Side-chain changes in a minibinder against an AraC/XylS-type protein

The binder covers a mostly helical surface on an HTH araC/xylS-type domain-containing protein from Enterobacterales, where hydrophobic and aromatic side chains lie among charged ones. Two helices of the 93-residue binder face this surface. All structures and outcomes here are computational predictions, and none comes from an assay.

Target sequence: MHRPTNIYSSVIEDLIVWIEHNLSDDLSIKSVASRAGYSRWFLQRIFKEYMDISLATYIRHRRLEMAKVDIVENRYKILDIAIKYGYSSQQEFTRVFKRITGYPPAEYRRITLEKKL

Starting binder: SRERERERLLERLREVFRETMREFKEVIRERRREGGGNDRELRRLAVEQIVKAVKQYLRFREAVERGRINEETFERKEREFREAFEERLRELR

Structure prediction before any mutation:
Amino acid sequence: MHRPTNIYSSVIEDLIVWIEHNLSDDLSIKSVASRAGYSRWFLQRIFKEYMDISLATYIRHRRLEMAKVDIVENRYKILDIAIKYGYSSQQEFTRVFKRITGYPPAEYRRITLEKKL
Amino acid sequence: SRERERERLLERLREVFRETMREFKEVIRERRREGGGNDRELRRLAVEQIVKAVKQYLRFREAVERGRINEETFERKEREFREAFEERLRELR
Repeated sequence: MHRPTNIYSSVIEDLIVWIEHNLSDDLSIKSVASRAGYSRWFLQRIFKEYMDISLATYIRHRRLEMAKVDIVENRYKILDIAIKYGYSSQQEFTRVFKRITGYPPAEYRRITLEKKL
Repeated sequence: SRERERERLLERLREVFRETMREFKEVIRERRREGGGNDRELRRLAVEQIVKAVKQYLRFREAVERGRINEETFERKEREFREAFEERLRELR
């Protein structure tokens, strides 16, 4: 029997909802743990036990998915999108984005806009 | 429109999601025991499938929270969620 799952599942479920509404805000582990009312260590532990992926991995993946949406809408410069989702530079954003999606952000934008036409 | 019906449906949805997450974890553990040698690819695929399931859950949850779903519609969407989930499990197996 998974005691952590039974006791803390509602906490993690509510946290996921909150994260989804705040993807462009400060989502450092310290800030997230403070919001949830737990230590950083404990929150990361129960999150991984429930989700089978780390809190940091979840946040990173979700931010990249939202960045893909912003890229396709073609309303913002790549740099502004990187800043919006907490990257320190366009270079860092490009590296992470390419690793996850297979394309640099500008190329991703170009390919998806060609398909819309 | 009734607050109590909405709360009941949200609790049912949470239980469905908990069950699906438990099954994901079991399948991933089984794959790690069988293969052992392709942990990076299994990990990447597992994260992708889990995030897809969470997104589907959150959209379903939003529809319930906004009062757009009665019990009949909920049961149909639950079947659709479970069918999509089984497809994701087959990709992991």

Mutations always refer to the binder. Each variant is built on, and compared with, the best design so far, initially the starting binder.

F17M+Y57G replaces a first-helix phenylalanine that rests on target Y50 and a second-helix tyrosine that grazes target E13. The pair likely disfavors complex formation. No reliable binding pose emerges. Losing aromatic bulk may matter, as may the helix-weakening glycine.

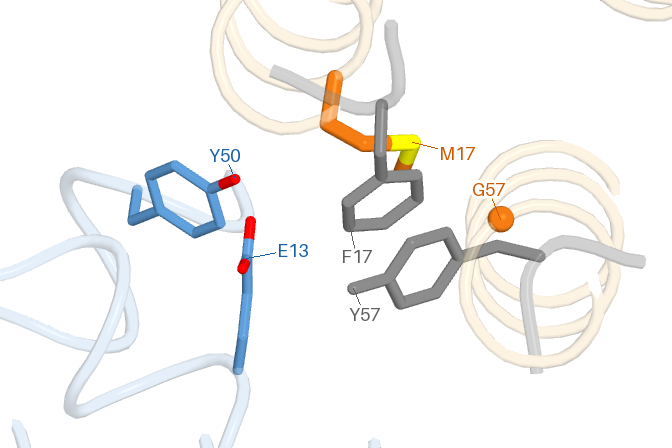
F17M+Y57G near target E13 and Y50, with old side chains gray, new ones orange and target residues blue. These views use one predicted model apiece and draw its polar contacts as dashes; the text follows the consensus of the predictions, so the two can differ.

F17Y+L58Q changes the same phenylalanine and a second-helix leucine lying against target I16, V17 and E20. The complex is likely looser than with the starting binder. Its geometry is uncertain, but both mutations add polarity at largely hydrophobic contacts, a plausible cost.

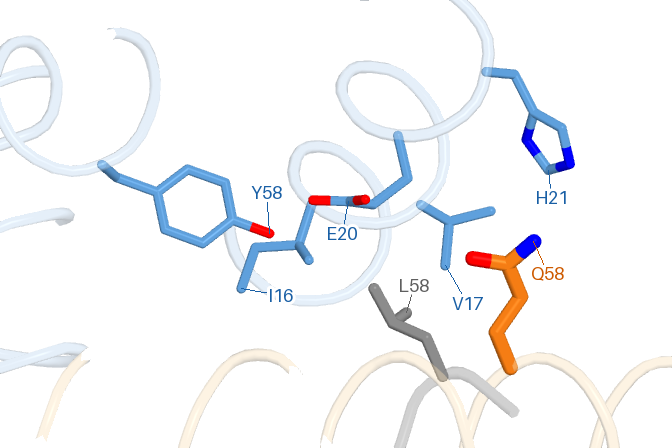
L58Q with target I16, V17, E20, H21 and Y58.

R14I+I50L alters a first-helix arginine paired with target E13 and D14, and a second-helix isoleucine touching target M51 and I53. Predicted affinity declines sharply. The model cannot place the binder dependably, and either the lost charge or the reshaped hydrophobic side chain could be responsible.

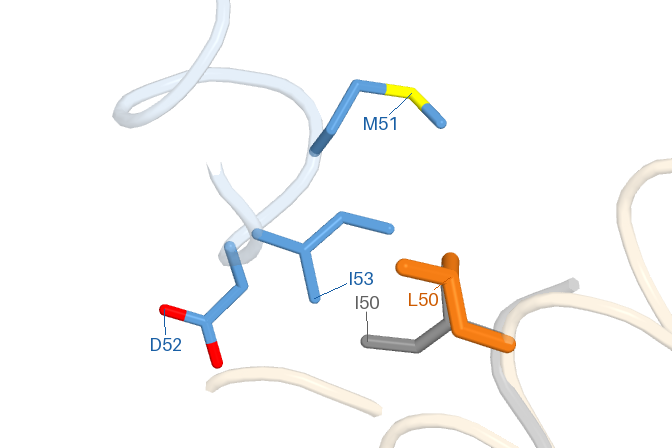
I50L laid onto the earlier design's pose, with target M51, D52 and I53.

R61Y removes a second-helix arginine that forms a salt bridge with target D14 and leans on target V17. The mutation likely works against complex formation. The pose becomes uncertain, perhaps because this design relies on a salt bridge that tyrosine cannot make.

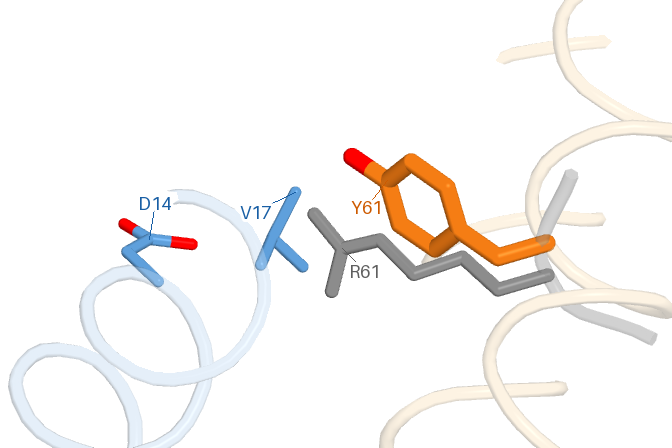
R61Y with target D14 and V17.

F17W+V51Q enlarges the ring beside target Y50 and replaces a second-helix valine that only brushes target I53, Y58, H61, R62 and E65. The complex is likely much looser. Without a trustworthy pose, crowding by tryptophan and poor accommodation of the polar glutamine both remain possible.

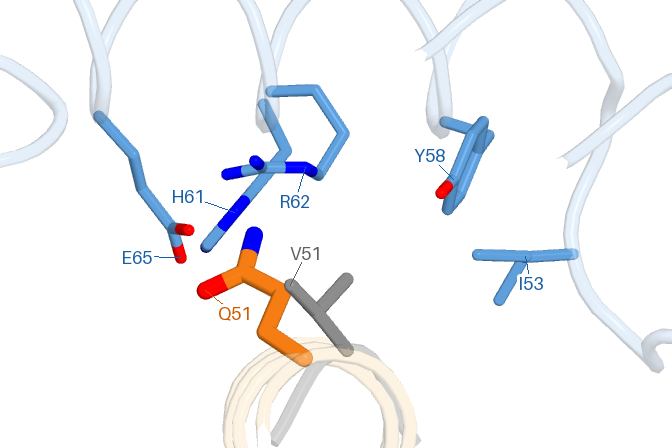
V51Q laid onto the earlier design's pose, with target I53, Y58, H61, R62 and E65.

V54Y changes a second-helix valine that sits against target Y58. Computed affinity falls steeply. No dependable arrangement is found, and tyrosine is probably too large for this central position.

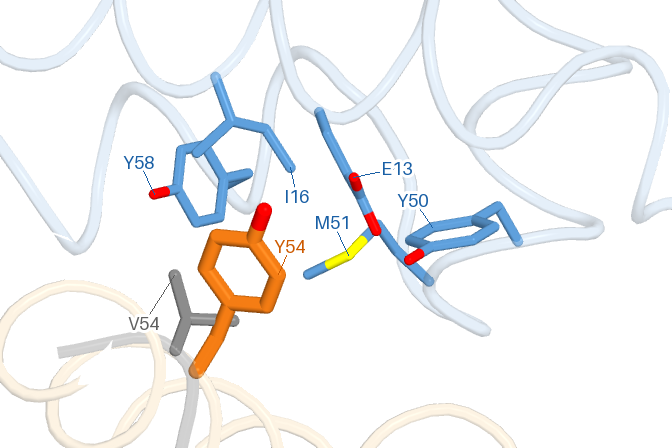
V54Y with target E13, I16, Y50, M51 and Y58.

T20Q+K55E alters a first-helix threonine with no lasting target contact and a second-helix lysine that pairs with target E65 but lies close to the positive target R62. The pair likely favors complex formation strongly, and both mutations are carried forward. E55 forms a salt bridge with target R62, although it now neighbors the negative target E65. Binder Q20 makes no steady contact, while binder K25 gains a hydrogen bond to the backbone of target Y50. Relief of repulsion from R62 is a plausible explanation, but neither mutation is tested alone.

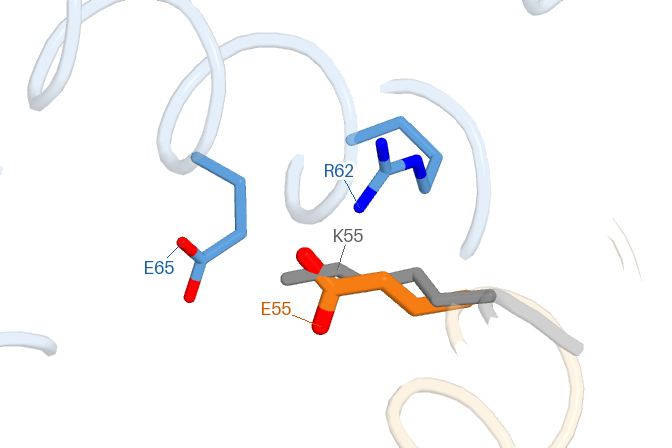
K55E with target R62 and E65.

R22E+R32L replaces two first-helix arginines, R22 without a stable target contact and R32 paired with target D52. The complex is likely no different in strength, and the mutations are not kept. Neither new residue engages the target consistently, suggesting that the peripheral salt bridge is dispensable.

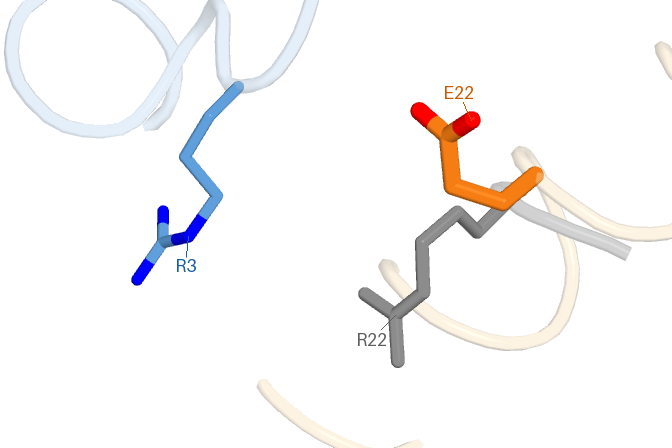
R22E with target R3.

L58M+R61H changes a leucine touching target V17 and E20 and an arginine that, in the best design so far, touches only target V17. Predicted affinity holds steady, so the pair is left behind. Both new residues preserve these contacts, and the methionine also reaches target H21. Similar coverage of V17 may explain the similar result.

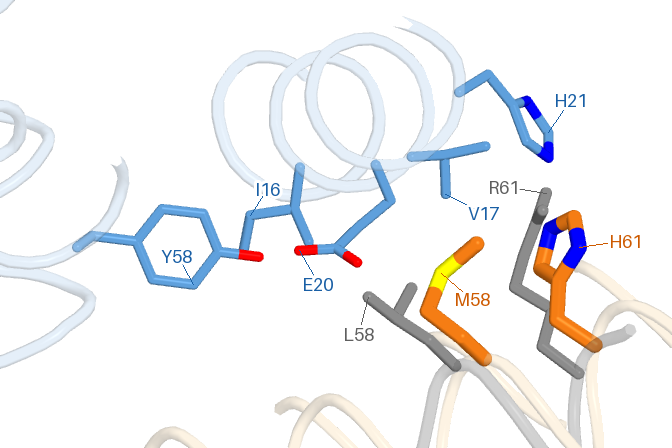
L58M+R61H with target I16, V17, E20, H21 and Y58.

R14K+F17W replaces the arginine bridging target E13 and D14 and the phenylalanine, now only lightly touching target I16 and Y50. The pair likely hinders complex formation. W17 hydrogen-bonds to target Y50, but K14 holds no steady contact, and binder K25 loses its hold on Y50. Lysine may lack the reach and broad charged group that let arginine engage both acids, although tryptophan could share the blame.

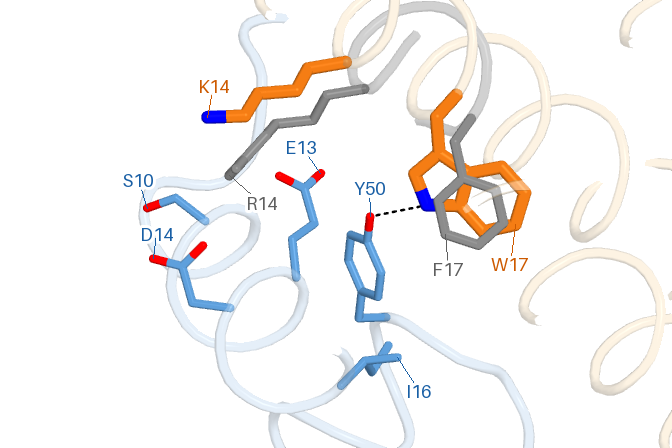
R14K+F17W with target S10, E13, D14, I16 and Y50.

I50F enlarges the isoleucine lying against target M51, D52 and I53. The complex is likely far looser than with the best design so far. The ring still touches target M51 and I53, but binder V47 loses contact with I53 and binder R32 parts from target D52. The site seems sensitive to shape, consistent with the earlier variant containing I50L.

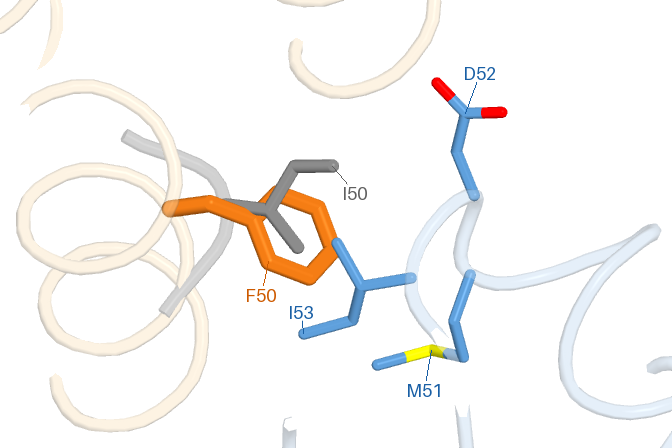
I50F with target M51, D52 and I53.

M21R+E62G changes a first-helix methionine resting on target Y50 and M51, and a second-helix glutamate with no persistent target contact. Modelled affinity drops substantially. R21 gains a salt bridge with target D52 and a hydrogen bond to the backbone of target M51, but the hydrophobic packing disappears, as does the salt bridge from binder R14 to target D14. The new polar bonds may not repay these losses, and glycine may also destabilize the helix.

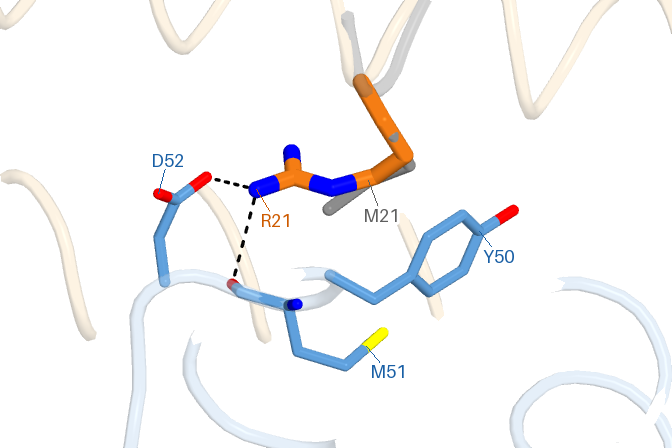
M21R with target Y50, M51 and D52.

V51M lengthens a valine that now touches target H61. The mutation likely favors complex formation and is carried forward. The methionine contacts target Y58, H61 and R62, suggesting that a long, flexible, nonpolar side chain fills space that valine leaves open.

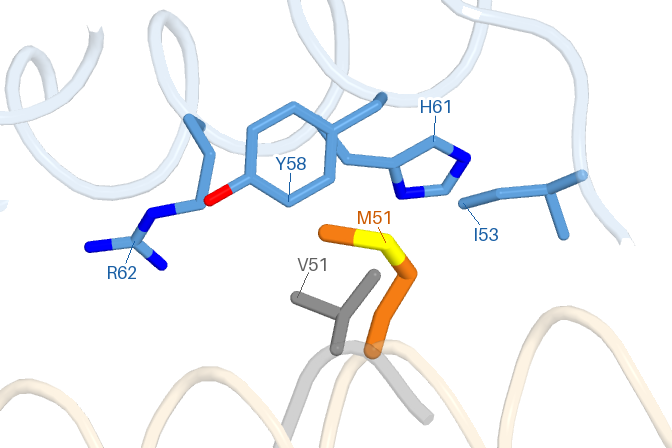
V51M with target I53, Y58, H61 and R62.

Y57F+R61F changes the tyrosine now against target I16 and the arginine against target V17. The complex is likely tighter, and both mutations are retained. Each phenylalanine keeps its predecessor's contact, while binder R18 picks up target S10 and Y50 and packs against target E13. Nonpolar rings plausibly suit this hydrophobic patch, though their contributions cannot be separated. The contrast with R61Y may reflect the absent hydroxyl, the accompanying Y57F, or a background in which R61 no longer pairs with target D14.

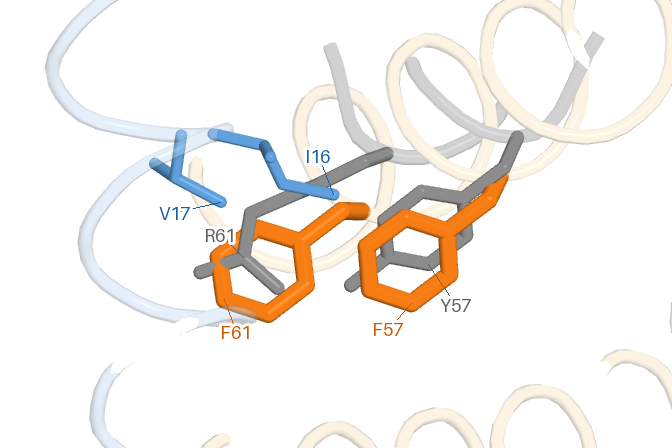
Y57F+R61F with target I16 and V17.

R14Q+R18A removes two first-helix arginines. R14 pairs with target E13 and D14, while R18 pairs with E13, hydrogen-bonds to target S10 and touches target S9 and Y50. Predicted affinity declines greatly. No convincing pose remains, probably because neutral side chains leave the acidic patch without its partners.

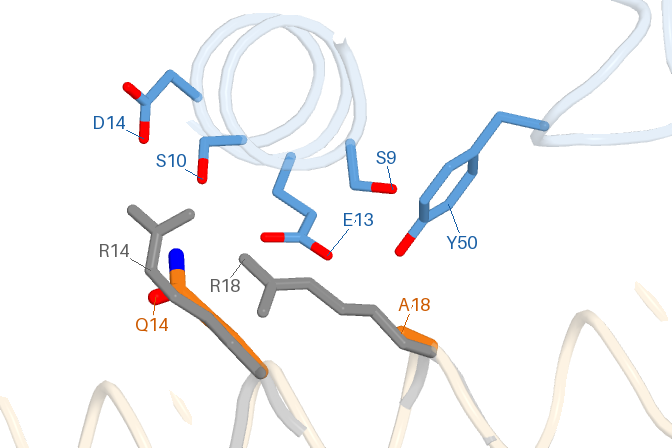
R14Q+R18A laid onto the earlier design's pose, with target S9, S10, E13, D14 and Y50.

R22E+V47I combines the change at the noncontacting arginine with a slight enlargement of a second-helix valine touching target I53. The pair likely leaves complex formation unaffected and is not adopted. Binder E22 stays unengaged, and I47 touches target H61 instead of I53, apparently an even trade.

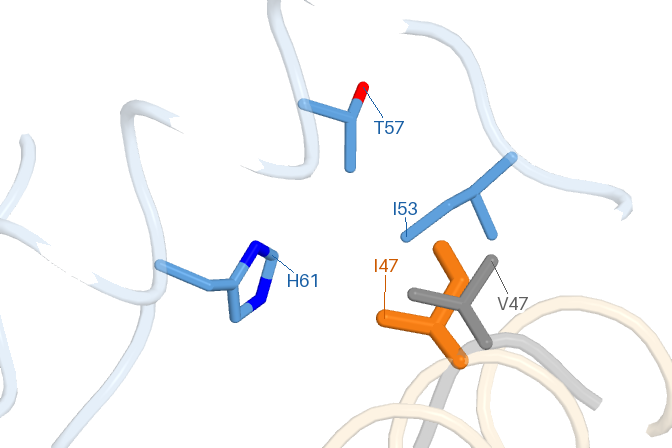
V47I with target I53, T57 and H61.

D39P+M51L alters a loop aspartate with no regular target contact and the binder methionine that spans target I53, Y58, H61 and R62. The complex is likely much looser. Leucine keeps these contacts except for R62, and P39 makes no steady contact. The shorter, branched side chain may fit less well, or proline may distort the loop between the helices.

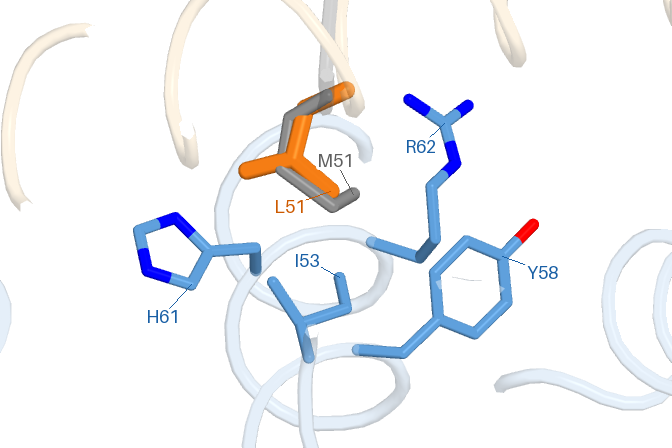
M51L with target I53, Y58, H61 and R62.

The best design overall carries T20Q+V51M+K55E+Y57F+R61F. It is predicted to bind far better than the starting binder, with a confidently modelled interface.

Final binder: SRERERERLLERLREVFREQMREFKEVIRERRREGGGNDRELRRLAVEQIMKAVEQFLRFFEAVERGRINEETFERKEREFREAFEERLRELR

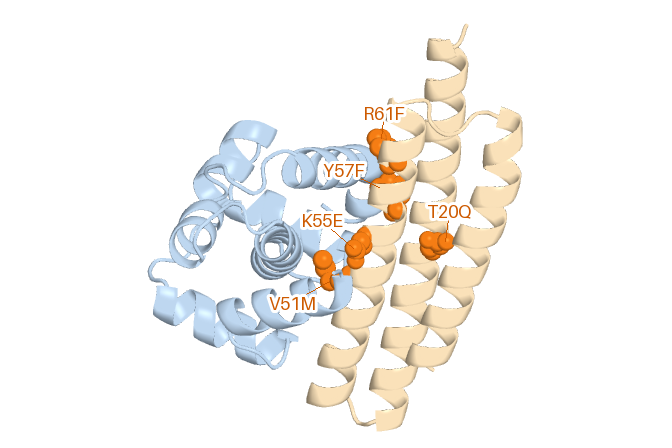
The final complex, with the target pale blue, the binder pale orange and side chains that differ from the start as orange spheres.

On the binder's first helix, the predictions favor arginines at 14 and 18 facing target E13 and D14, with F17 and M21 covering target Y50 and M51. K25 adds hydrogen bonds to the backbone of target E49 and Y50.

On the second helix, they favor compact, branched side chains at 47, 50 and 54 against target I53, M51 and Y58, and methionine at 51 reaching toward target H61 and R62. Phenylalanines at 57 and 61, with leucine or possibly methionine at 58, suit target I16 and V17. Glutamate at 55, introduced with Q20, is preferred to lysine, although its salt bridge with target R62 does not persist in the final model.

The clearest changes to avoid are aromatic rings at binder positions 50 and 54. On the evidence of paired mutations, the predictions also argue against replacing R14, R18 or F17, putting polar side chains at 21, 51 or 58, and introducing glycine into the second helix.